Tuning a nanobody against a DUF3343 domain-containing protein from Proteocatella

Target sequence: MYLISFKSTHHAMMMEMKVKEKNLKALTIPTPRAISNSCGMSIKLMEEVELEKLVEIVEKEDLKILGIFKVGDNTLEMVYEGR

Starting nanobody, numbered sequentially along the chain: QVQLVESGGGLVQAGGSLRLSCAVSGRTFSDLSVGWFRQAPGKEREFVAGIYANSDITYVADSAKGRFTISRDNAKNSVYLQMDSLKPEDTALYYCAARTSSNRYRPFLPERMDYWGQGTQVTVSS

Folding the sequences together gives this model.
């Protein structure tokens, strides 16, 4: 499952709208401390979604992210670099 | 073209702290993403922490979260790994590595790193 962390609340809200439009199951959570010490928002996908689909949304909507992370059992790997 | 030199390793008791340094030369430092990796005997090299080019954004592996902090000093062309609350399982050879690649997929995979240091040993005794 993937987690997308955003540079701003505005971009997180835009992604929230996009996941709802595409009927993707997702949860909005505070950005994990492992990713950033700052307060921030992340979208956690609650279903299997291809990474490339998430990248497509992020790039098409020009959303500024910290990164896309693969959530494992006690692991959190960056799979797509933010900018 | 780019050279990385690690320092600051040593022997420390469990619960102690060490600060590793990675001095970077040969290219514009701010354009490099730098990561710390470690390899214990009989194990694969693993990611510990990274800092992204042209930003303050950091990423710390779950095994080190809350205990390790990565930082950068552009004036000194150096990246630091502050390691607190050290455990015997942190014993390993620690490497810094840097990448210049524009490929944004899996940016801290060891295969994505263009340059590697020679490593500095950290040994944590119980």
């Amino acid at each position: 499952m993937y987690l997308i962390s955003f540079k701003s609340t505005h971009h997180a809200m835009m992604m929230e709208m996009k996941v709802k439009e595409k009927n993707l199951k997702a949860l909005t959570i505070p950005t994990p401390r492992a990713i950033s010490n700052s307060c921030g928002m992340s979208i956690k996908l609650m279903e299997e979604v291809e990474l490339e689909k998430l990248v497509e949304i992020v790039e098409k909507e020009d959303l500024k992210i910290l990164g896309i992370f693969k959530v494992g059992d006690n692991t959190l790997e960056m799979v797509y670099e933010g900018r | 073209q780019v050279q990385l030199v690690e320092s600051g390793g040593g022997l420390v008791q469990a619960g102690g702290s060490l600060r590793l340094s990675c001095a970077v030369s040969g290219r514009t430092f701010s354009d490099l993403s730098v990561g710390w990796f470690r390899q214990a005997p009989g194990k694969e090299r693993e990611f510990v922490a990274g800092i992204y080019a042209n930003s303050d954004i950091t990423y710390v592996a779950d095994s080190a979260k809350g205990r390790f902090t990565i930082s950068r000093d552009n004036a000194k062309n150096s990246v630091y790994l502050q390691m607190d609350s050290l455990k015997p399982e942190d014993t390993a050879l620690y490497y810094c590595a840097a990448r210049t690649s524009s490929n944004r997929y899996r940016p801290f995979l060891p295969e994505r790193m263009d340059y590697w240091g020679q490593g500095t040993q950290v040994t944590v005794s119980s």

All structures and effects on binding described here were predicted by computation, not measured in a laboratory.

Trial 1. The starting binder, the first reference, received p.Val34Ile, p.Ile57Val and p.Arg99Glu. Val34 had no lasting target contact, Ile57 rested against target Leu66, and Arg99 formed a salt bridge with target Glu81. Once these replacements were introduced, the nanobody became a much weaker binder in the prediction. No reliable pose emerged, but an acid at position 99 may have repelled target Glu81.

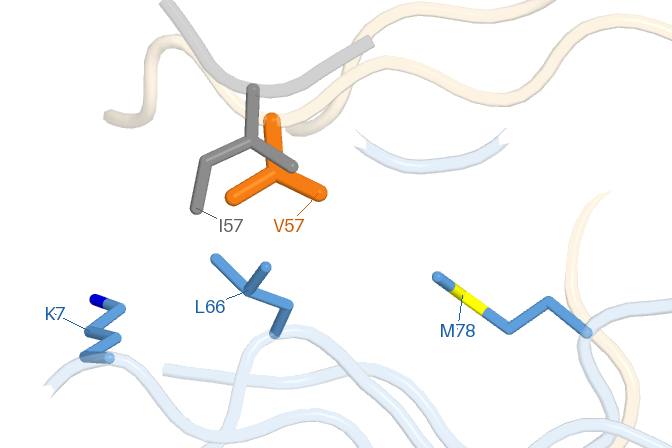
The p.Ile57Val site, with the old side chain in gray, the new one in orange, and target Lys7, Leu66 and Met78 in blue. The close-ups each come from a single predicted structure, whose polar contacts are dashed; only those that persist from model to model count as bonds in the text.

Trial 2. The same reference received p.Ile57Asn, p.Arg99Glu and p.Pro107Arg. Ile57 had touched target Leu66, Arg99 had paired with target Glu81, and Pro107 had lain against target Met78 and Glu81. After these replacements, the binder was predicted to bind far more loosely. It could not be placed with confidence. Charge repulsion was again plausible, as was the cost of exchanging two nonpolar contact residues for polar ones.

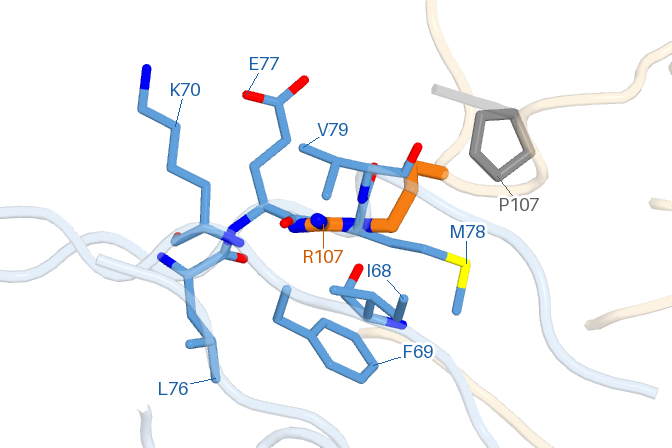
The p.Pro107Arg replacement, overlaid on the reference pose near target Glu77, Met78 and Val79.

Trial 3. The replacements were p.Arg99Asn and p.Arg106Tyr, both in CDR3. The arginines had formed salt bridges with target Glu81 and Glu77, respectively, and Arg106 had also held target Val79 through packing and a backbone hydrogen bond. In this variant, the modelled bond with the target was much stronger than in the reference, so it became the new reference. Tyr106 kept both Val79 contacts and reached target Leu51, Asn99 made no lasting contact, and binder Lys65 gained a hydrogen bond to the backbone of target Asn74. Both salt bridges were apparently dispensable. An aromatic ring may have suited the nonpolar Leu51 and Val79, although neither replacement was tested alone.

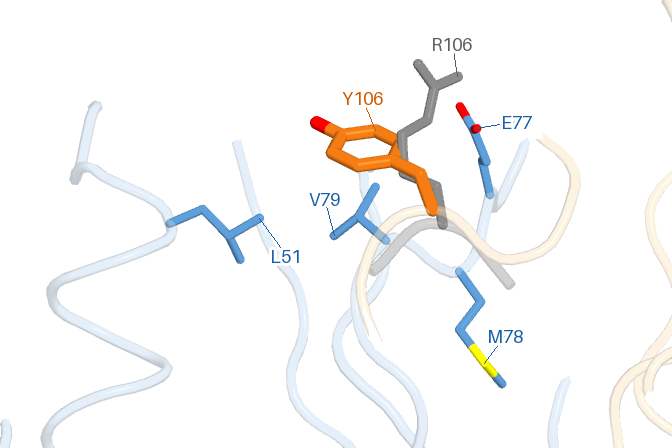
The p.Arg106Tyr site with target Leu51, Glu77, Met78 and Val79.

Trial 4. The new reference received p.Tyr52Ala, p.Ile57Trp and p.Tyr105Val. Tyr52 had touched target Met78 and hydrogen-bonded to its backbone, Ile57 now lay against target Ile35 and Phe69, and Tyr105 covered target Leu51, Val55 and Tyr80. When these were introduced, the predicted complex was much weaker. Trp57 added contacts with target Glu77 and Met78, but Ala52 lacked the hydrogen bond, Val105 reached only target Tyr80, and binder Arg104 lost its salt bridge to target Glu59. Shrinking two tyrosines probably cost more than the tryptophan could supply.

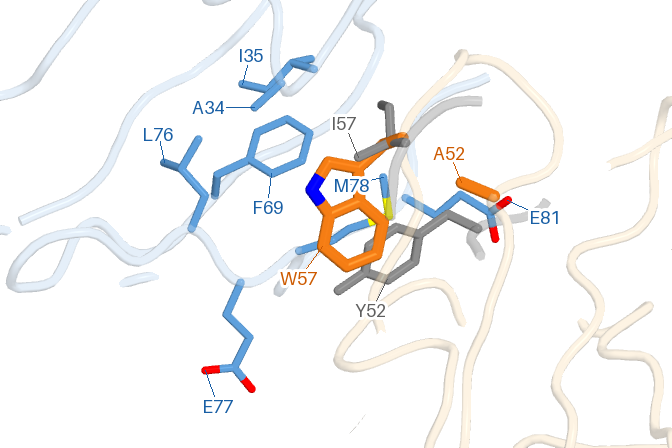
The p.Ile57Trp and p.Tyr52Ala sites with target Ile35, Phe69, Glu77 and Met78.

Trial 5. This trial combined p.Ile57Asp, p.Tyr106Arg and p.Pro107Arg. On the target, Ile57 had contacted Ile35 and Phe69, Tyr106 had contacted Leu51 and Val79, and Pro107 had met Glu81. The mutant's computed target binding was greatly diminished. No dependable pose was found, perhaps because three charges had replaced residues used for packing, and burying a charge is costly.

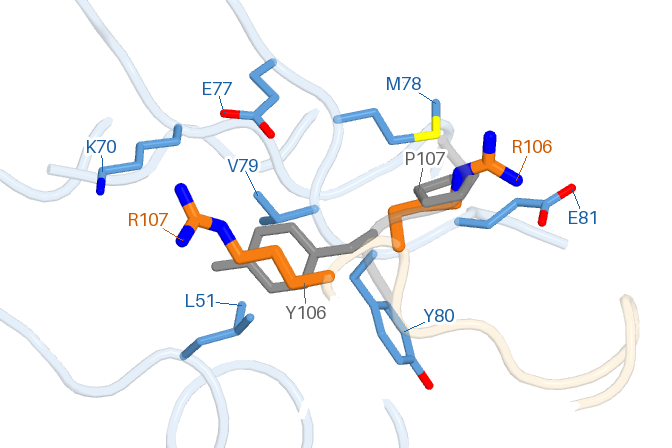
The p.Tyr106Arg and p.Pro107Arg sites with target Leu51, Glu77, Val79 and Glu81.

Trial 6. The same positions took p.Ile57Thr, p.Tyr106Arg and p.Pro107Arg, again changing the partners of target Ile35, Phe69, Leu51, Val79 and Glu81. Within the binder, these changes sharply decreased predicted affinity. The binding geometry was unresolved. A neutral residue at position 57 thus brought no rescue, which cast suspicion on the two arginines without clearing the threonine.

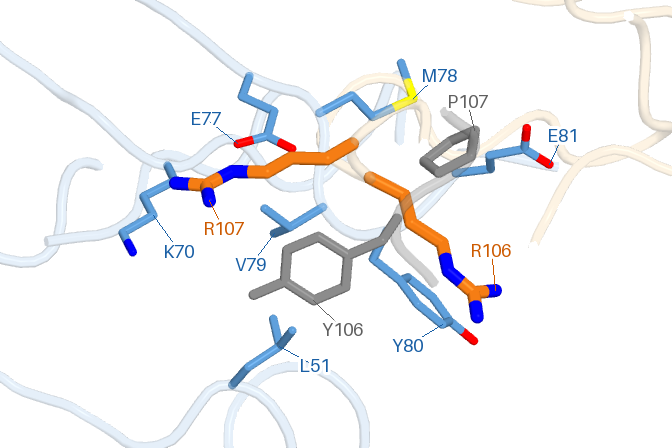
The p.Pro107Arg and p.Tyr106Arg replacements, overlaid on the reference pose near target Leu51, Val79 and Glu81.

Trial 7. Next came p.Ile57Thr, p.Tyr59Lys and p.Tyr106Ile. In CDR2, Ile57 had rested on target Ile35 and Phe69, and Tyr59 on target Leu76 and Glu77, while Tyr106 in CDR3 had met target Leu51 and Val79. Once these were introduced, the nanobody was expected to be a far weaker binder. Its contacts could not be assigned, but losing two rings and making position 57 more polar likely eroded hydrophobic packing.

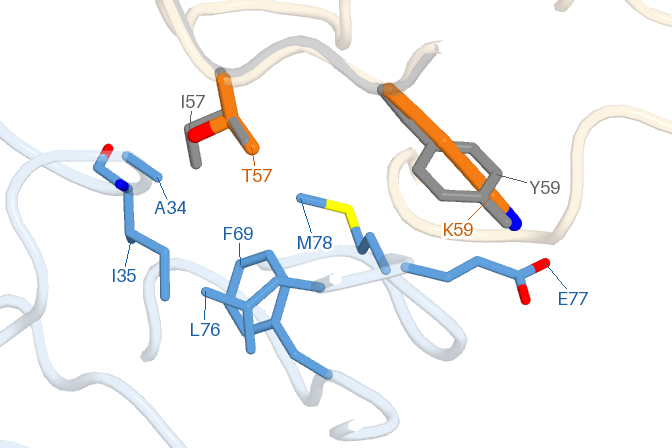
The p.Ile57Thr and p.Tyr59Lys replacements, overlaid on the reference pose near target Ile35, Phe69 and Leu76.

Trial 8. CDR3 received p.Arg104Lys, p.Tyr106Asn and p.Pro107Phe. Arg104 had formed a salt bridge with target Glu59 and hydrogen bonds with target Tyr80 and Glu81. Tyr106 had touched target Leu51 and Val79, and Pro107 target Glu81. After these replacements, predicted binding was much looser, with no trustworthy pose. Lysine kept the charge but may have failed to reproduce the hydrogen bonds of arginine's broad, flat tip; either other replacement could also have contributed.

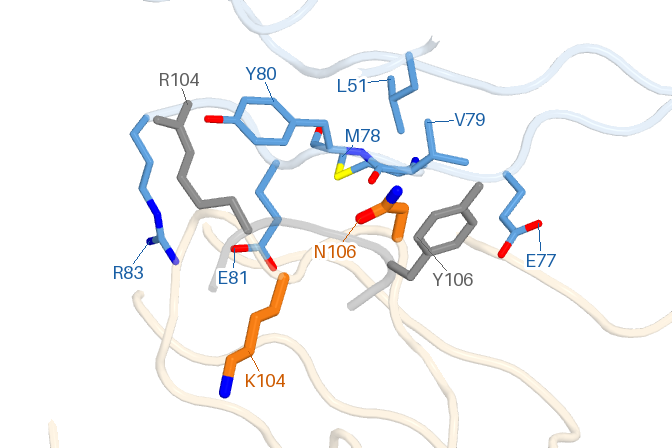
The p.Arg104Lys and p.Tyr106Asn replacements, overlaid on the reference pose near target Val79, Tyr80 and Glu81.

Trial 9. This trial combined p.Tyr52Gly, p.Tyr59Phe and p.Pro107Ile. Tyr52 had held target Met78, Tyr59 had touched target Leu76 and Glu77, and Pro107 had met target Glu81. In this variant, the predicted bond with the target was stronger than in the reference, and it was carried forward as the new reference. The binder shifted, settling Phe59 among target Ala34, Ile35, Phe69, Leu76 and Met78, and Ile107 against target Met78 and Glu81. Gly52 only grazed target Glu81, but binder Ala53 and Asn54 gained hydrogen bonds to it. Losing a hydroxyl may have let the ring at 59 enter a nonpolar patch, while glycine may have let CDR2 draw closer. The three contributions could not be separated.

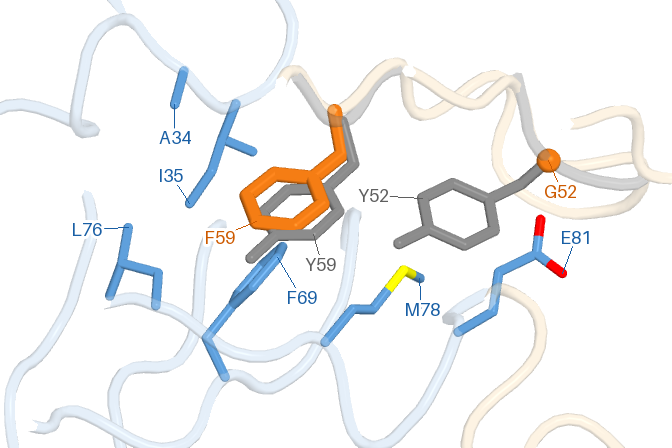
The p.Tyr59Phe and p.Tyr52Gly sites, with the earlier binder overlaid on the variant's pose near target Ile35, Phe69, Met78 and Glu81.

Trial 10. The updated reference received p.Arg104Trp and p.Phe108Val. Arg104 had retained its links to target Glu59, Tyr80 and Glu81, and Phe108 had leaned on target Met78. The mutant's modelled target binding was severely diminished, and its placement was uncertain. Tryptophan could not supply the salt bridge, and valine was possibly too short to replace the ring against Met78.

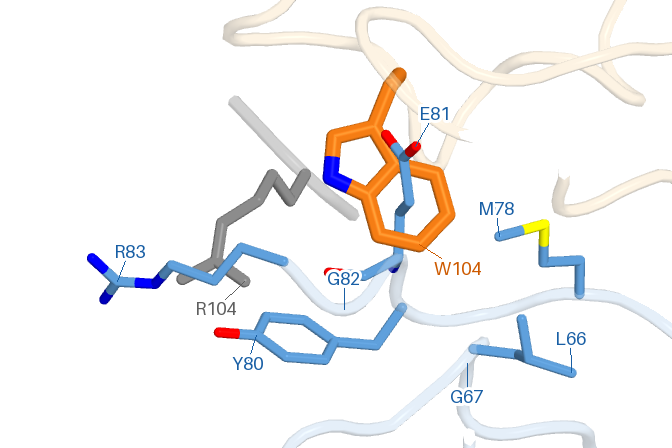
The p.Arg104Trp replacement, overlaid on the reference pose near target Tyr80, Glu81 and Arg83.

Trial 11. CDR2 received p.Ala53Leu and p.Thr58Phe. The backbone of Ala53 had hydrogen-bonded to target Glu81, and that of Thr58 to target Ser36. When these were introduced, the computed complex was far weaker. Leu53 kept its bond, whereas Phe58 lay against target Ile35 and Ser36 without the former hydrogen bonds, and binder Asn54 lost its hold on target Glu81. The bulkier side chains probably displaced the loop, and new contacts elsewhere, such as binder Ile57 with target Gly82, did not compensate.

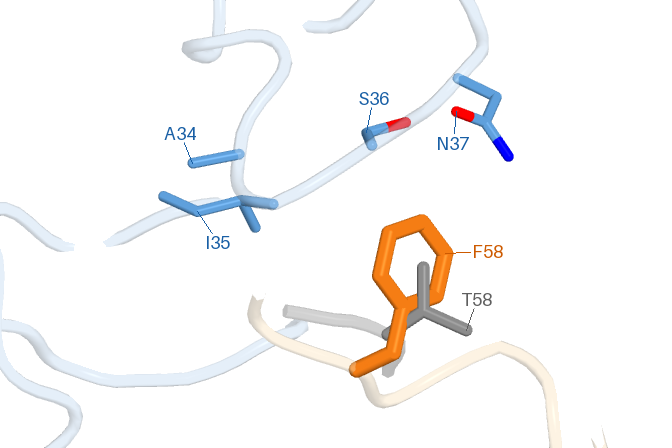
The p.Thr58Phe site with target Ala34, Ile35, Ser36 and Asn37.

Trial 12. The replacements were p.Gly52Lys and p.Ser55Gln. Gly52 had just brushed target Glu81, while Ser55 had hydrogen-bonded to that residue and to the backbone of target Leu66. Within the binder, these changes greatly decreased expected affinity. No convincing pose remained. Since position 52 had earlier held tyrosine, its size alone was an incomplete explanation, but two long side chains may have crowded the shifted loop and disrupted the serine's bonds.

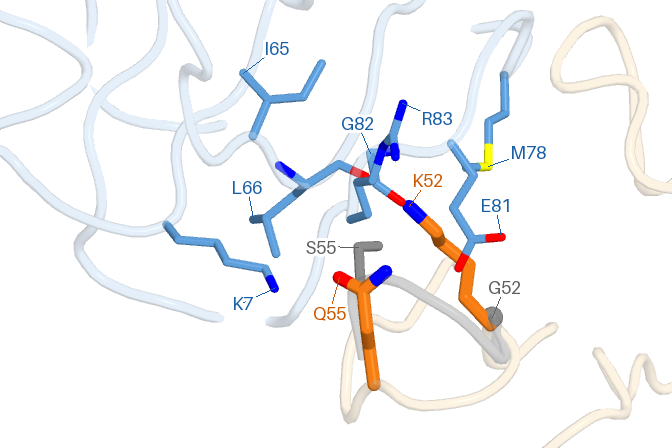
The p.Ser55Gln and p.Gly52Lys replacements, overlaid on the reference pose near target Leu66, Glu81 and Gly82.

Trial 13. Next came p.Ser55Val, p.Asp56Glu and p.Tyr105Arg. Ser55 had linked target Leu66 and Glu81, and Asp56 had only skimmed target Ser36 and Glu81. Tyr105 had covered target Leu51, Val55 and Tyr80 and hydrogen-bonded to target Glu52. Once these were introduced, the nanobody became a much weaker binder in the model. New contacts could not be established, but valine lacked serine's hydroxyl, and arginine probably fitted the tyrosine's largely nonpolar site poorly.

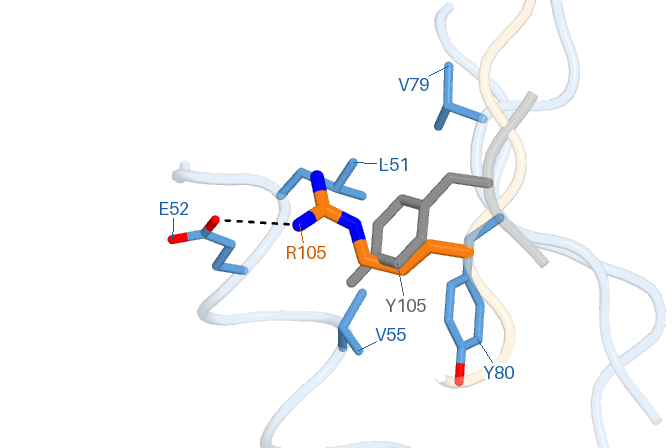
The p.Tyr105Arg site with target Leu51, Glu52, Val55 and Tyr80.

Trial 14. This trial combined p.Ala53Pro, p.Arg104Tyr and p.Ile107Met. All three old residues had contacted target Glu81, with Arg104 also engaging target Glu59 and Tyr80, and Ile107 target Met78. After these replacements, the binder was predicted to hold on far more loosely, without a settled pose. Proline has no backbone amide hydrogen to donate and tyrosine no positive charge, so polar links from both loops may have broken.

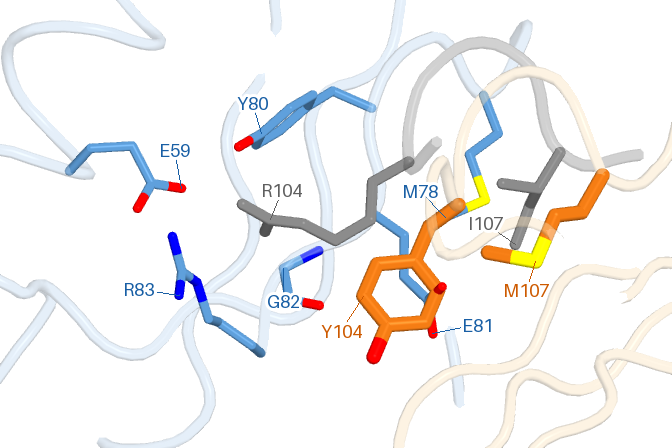
The p.Arg104Tyr and p.Ile107Met replacements, overlaid on the reference pose near target Glu59, Met78 and Glu81.

Trial 15. The reference received p.Ala53Asn and p.Ile107Trp. Ala53 had bonded through its backbone to target Glu81, and Ile107 had sat against target Met78 and Glu81. In this variant, the computed bond with the target was much weaker than in the reference. The binder could not be positioned reliably. Tryptophan may have been too large for the isoleucine's space, though asparagine could also have disturbed CDR2.

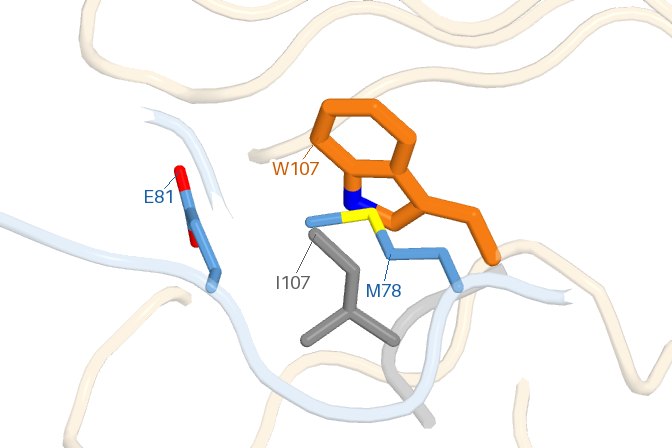
The p.Ile107Trp replacement, overlaid on the reference pose near target Met78 and Glu81.

Trial 16. The replacements were p.Phe59Tyr, p.Thr100Arg and p.Tyr106Arg. Phe59 had occupied the patch around target Ile35 and Phe69, Thr100 had no persistent contact, and Tyr106 had held target Val79. The mutant's predicted target binding was greatly diminished, leaving no clear pose. Tyr59 and Arg106 had both been accommodated in the starting binder, so they may have undone earlier gains or suited the shifted pose poorly. The role of Arg100 remained unknown.

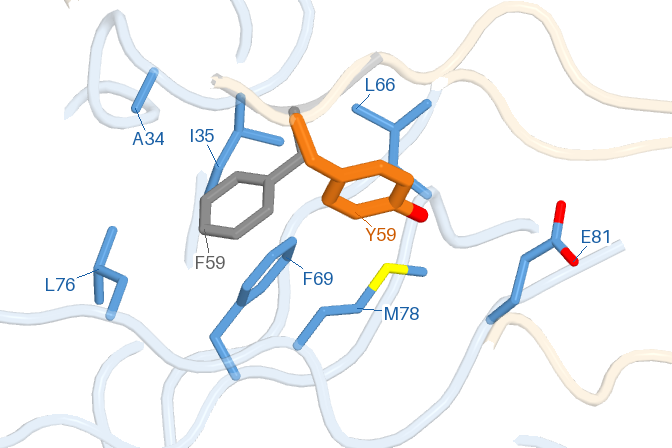
The p.Phe59Tyr replacement, overlaid on the reference pose near target Ile35, Phe69, Leu76 and Met78.

Trial 17. CDR2 received p.Gly52Tyr, p.Ile57Arg and p.Phe59Tyr. Gly52 had scarcely reached target Glu81, while Ile57 and Phe59 had shared target Ile35, Phe69 and Met78. When these were introduced, the modelled complex was far weaker, and its arrangement was uncertain. Both tyrosines had appeared in earlier references, making a charged Arg57 on a nonpolar surface the leading suspect, although the reversions may have added to the loss.

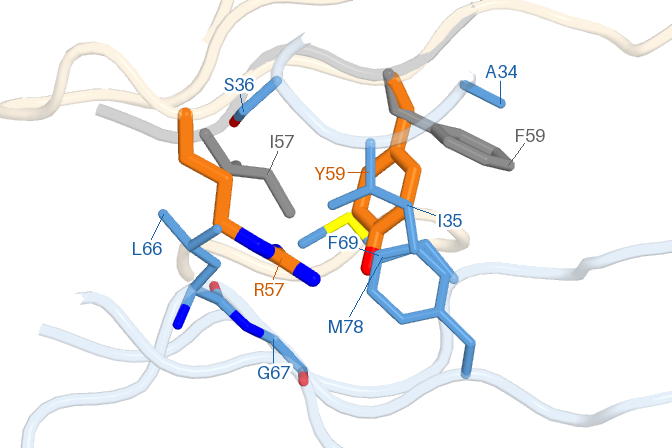
The p.Phe59Tyr and p.Ile57Arg replacements, overlaid on the reference pose near target Ile35, Leu66, Phe69 and Met78.

Trial 18. This trial combined p.Ala53Ile, p.Thr58Gln and p.Tyr106Leu. The old residues had made backbone hydrogen bonds to target Glu81, Ser36 and Val79, respectively. Within the binder, these changes steeply decreased computed affinity. No reliable contacts were available to explain this. Side chains influence backbone shape, however, so these may have pulled the bonds out of alignment.

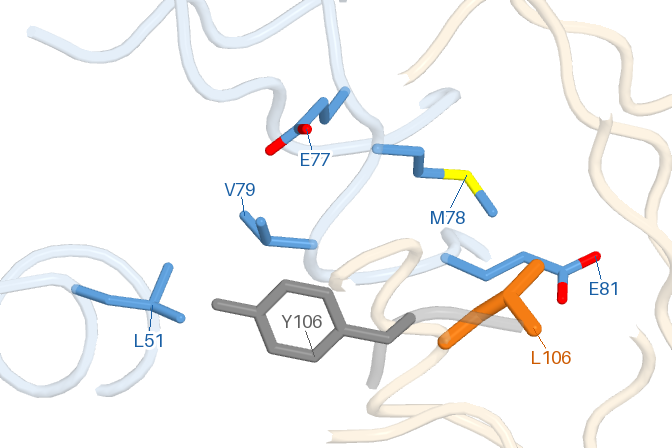
The p.Tyr106Leu site with target Leu51, Glu77, Met78 and Val79.

The best design overall came from trial 9 and was predicted to bind far better than the start. It carried p.Tyr52Gly, p.Tyr59Phe, p.Arg99Asn, p.Arg106Tyr and p.Pro107Ile.

Final sequence: QVQLVESGGGLVQAGGSLRLSCAVSGRTFSDLSVGWFRQAPGKEREFVAGIGANSDITFVADSAKGRFTISRDNAKNSVYLQMDSLKPEDTALYYCAANTSSNRYYIFLPERMDYWGQGTQVTVSS

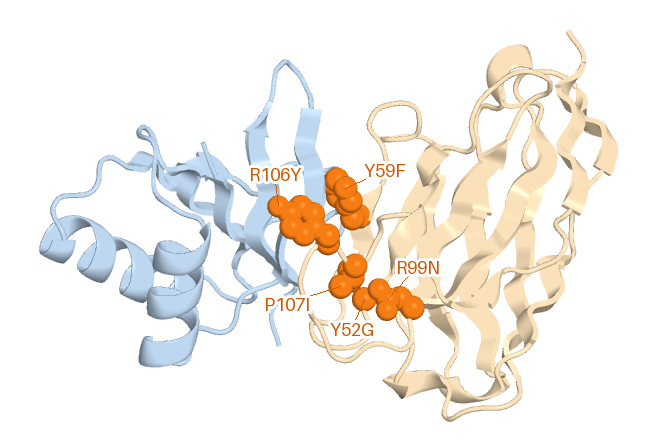
The whole final complex, with the target in pale blue, the binder in pale orange, and side chains that differ from the start as orange spheres.

The predictions favored a binder that gripped this target with CDR2 and CDR3. In CDR2, nonpolar Ile57 and Phe59 covered target Ile35, Phe69 and Met78. Compact residues at binder positions 52 to 55 accompanied a cluster of hydrogen bonds to target Glu81, while the backbones of binder Thr58 and Val60 paired with target Ser36 and Ala34.

In CDR3, the predictions favored arginine at 104 for target Glu59, Tyr80 and Glu81, tyrosine at 105 against the target helix bearing Leu51 and Val55, and tyrosine at 106 along target Val79. Hydrophobic Ile107 and Phe108 met target Met78, and neutral asparagine sufficed at 99. The predictions disfavored variants with charge at 57, 59, 105 or 107, an acid at 99, larger residues at 53, 55 or 58, an aromatic ring at 107, or the loss of Arg104 or Tyr106. Because every trial changed several residues, each preference remained an inference from combinations.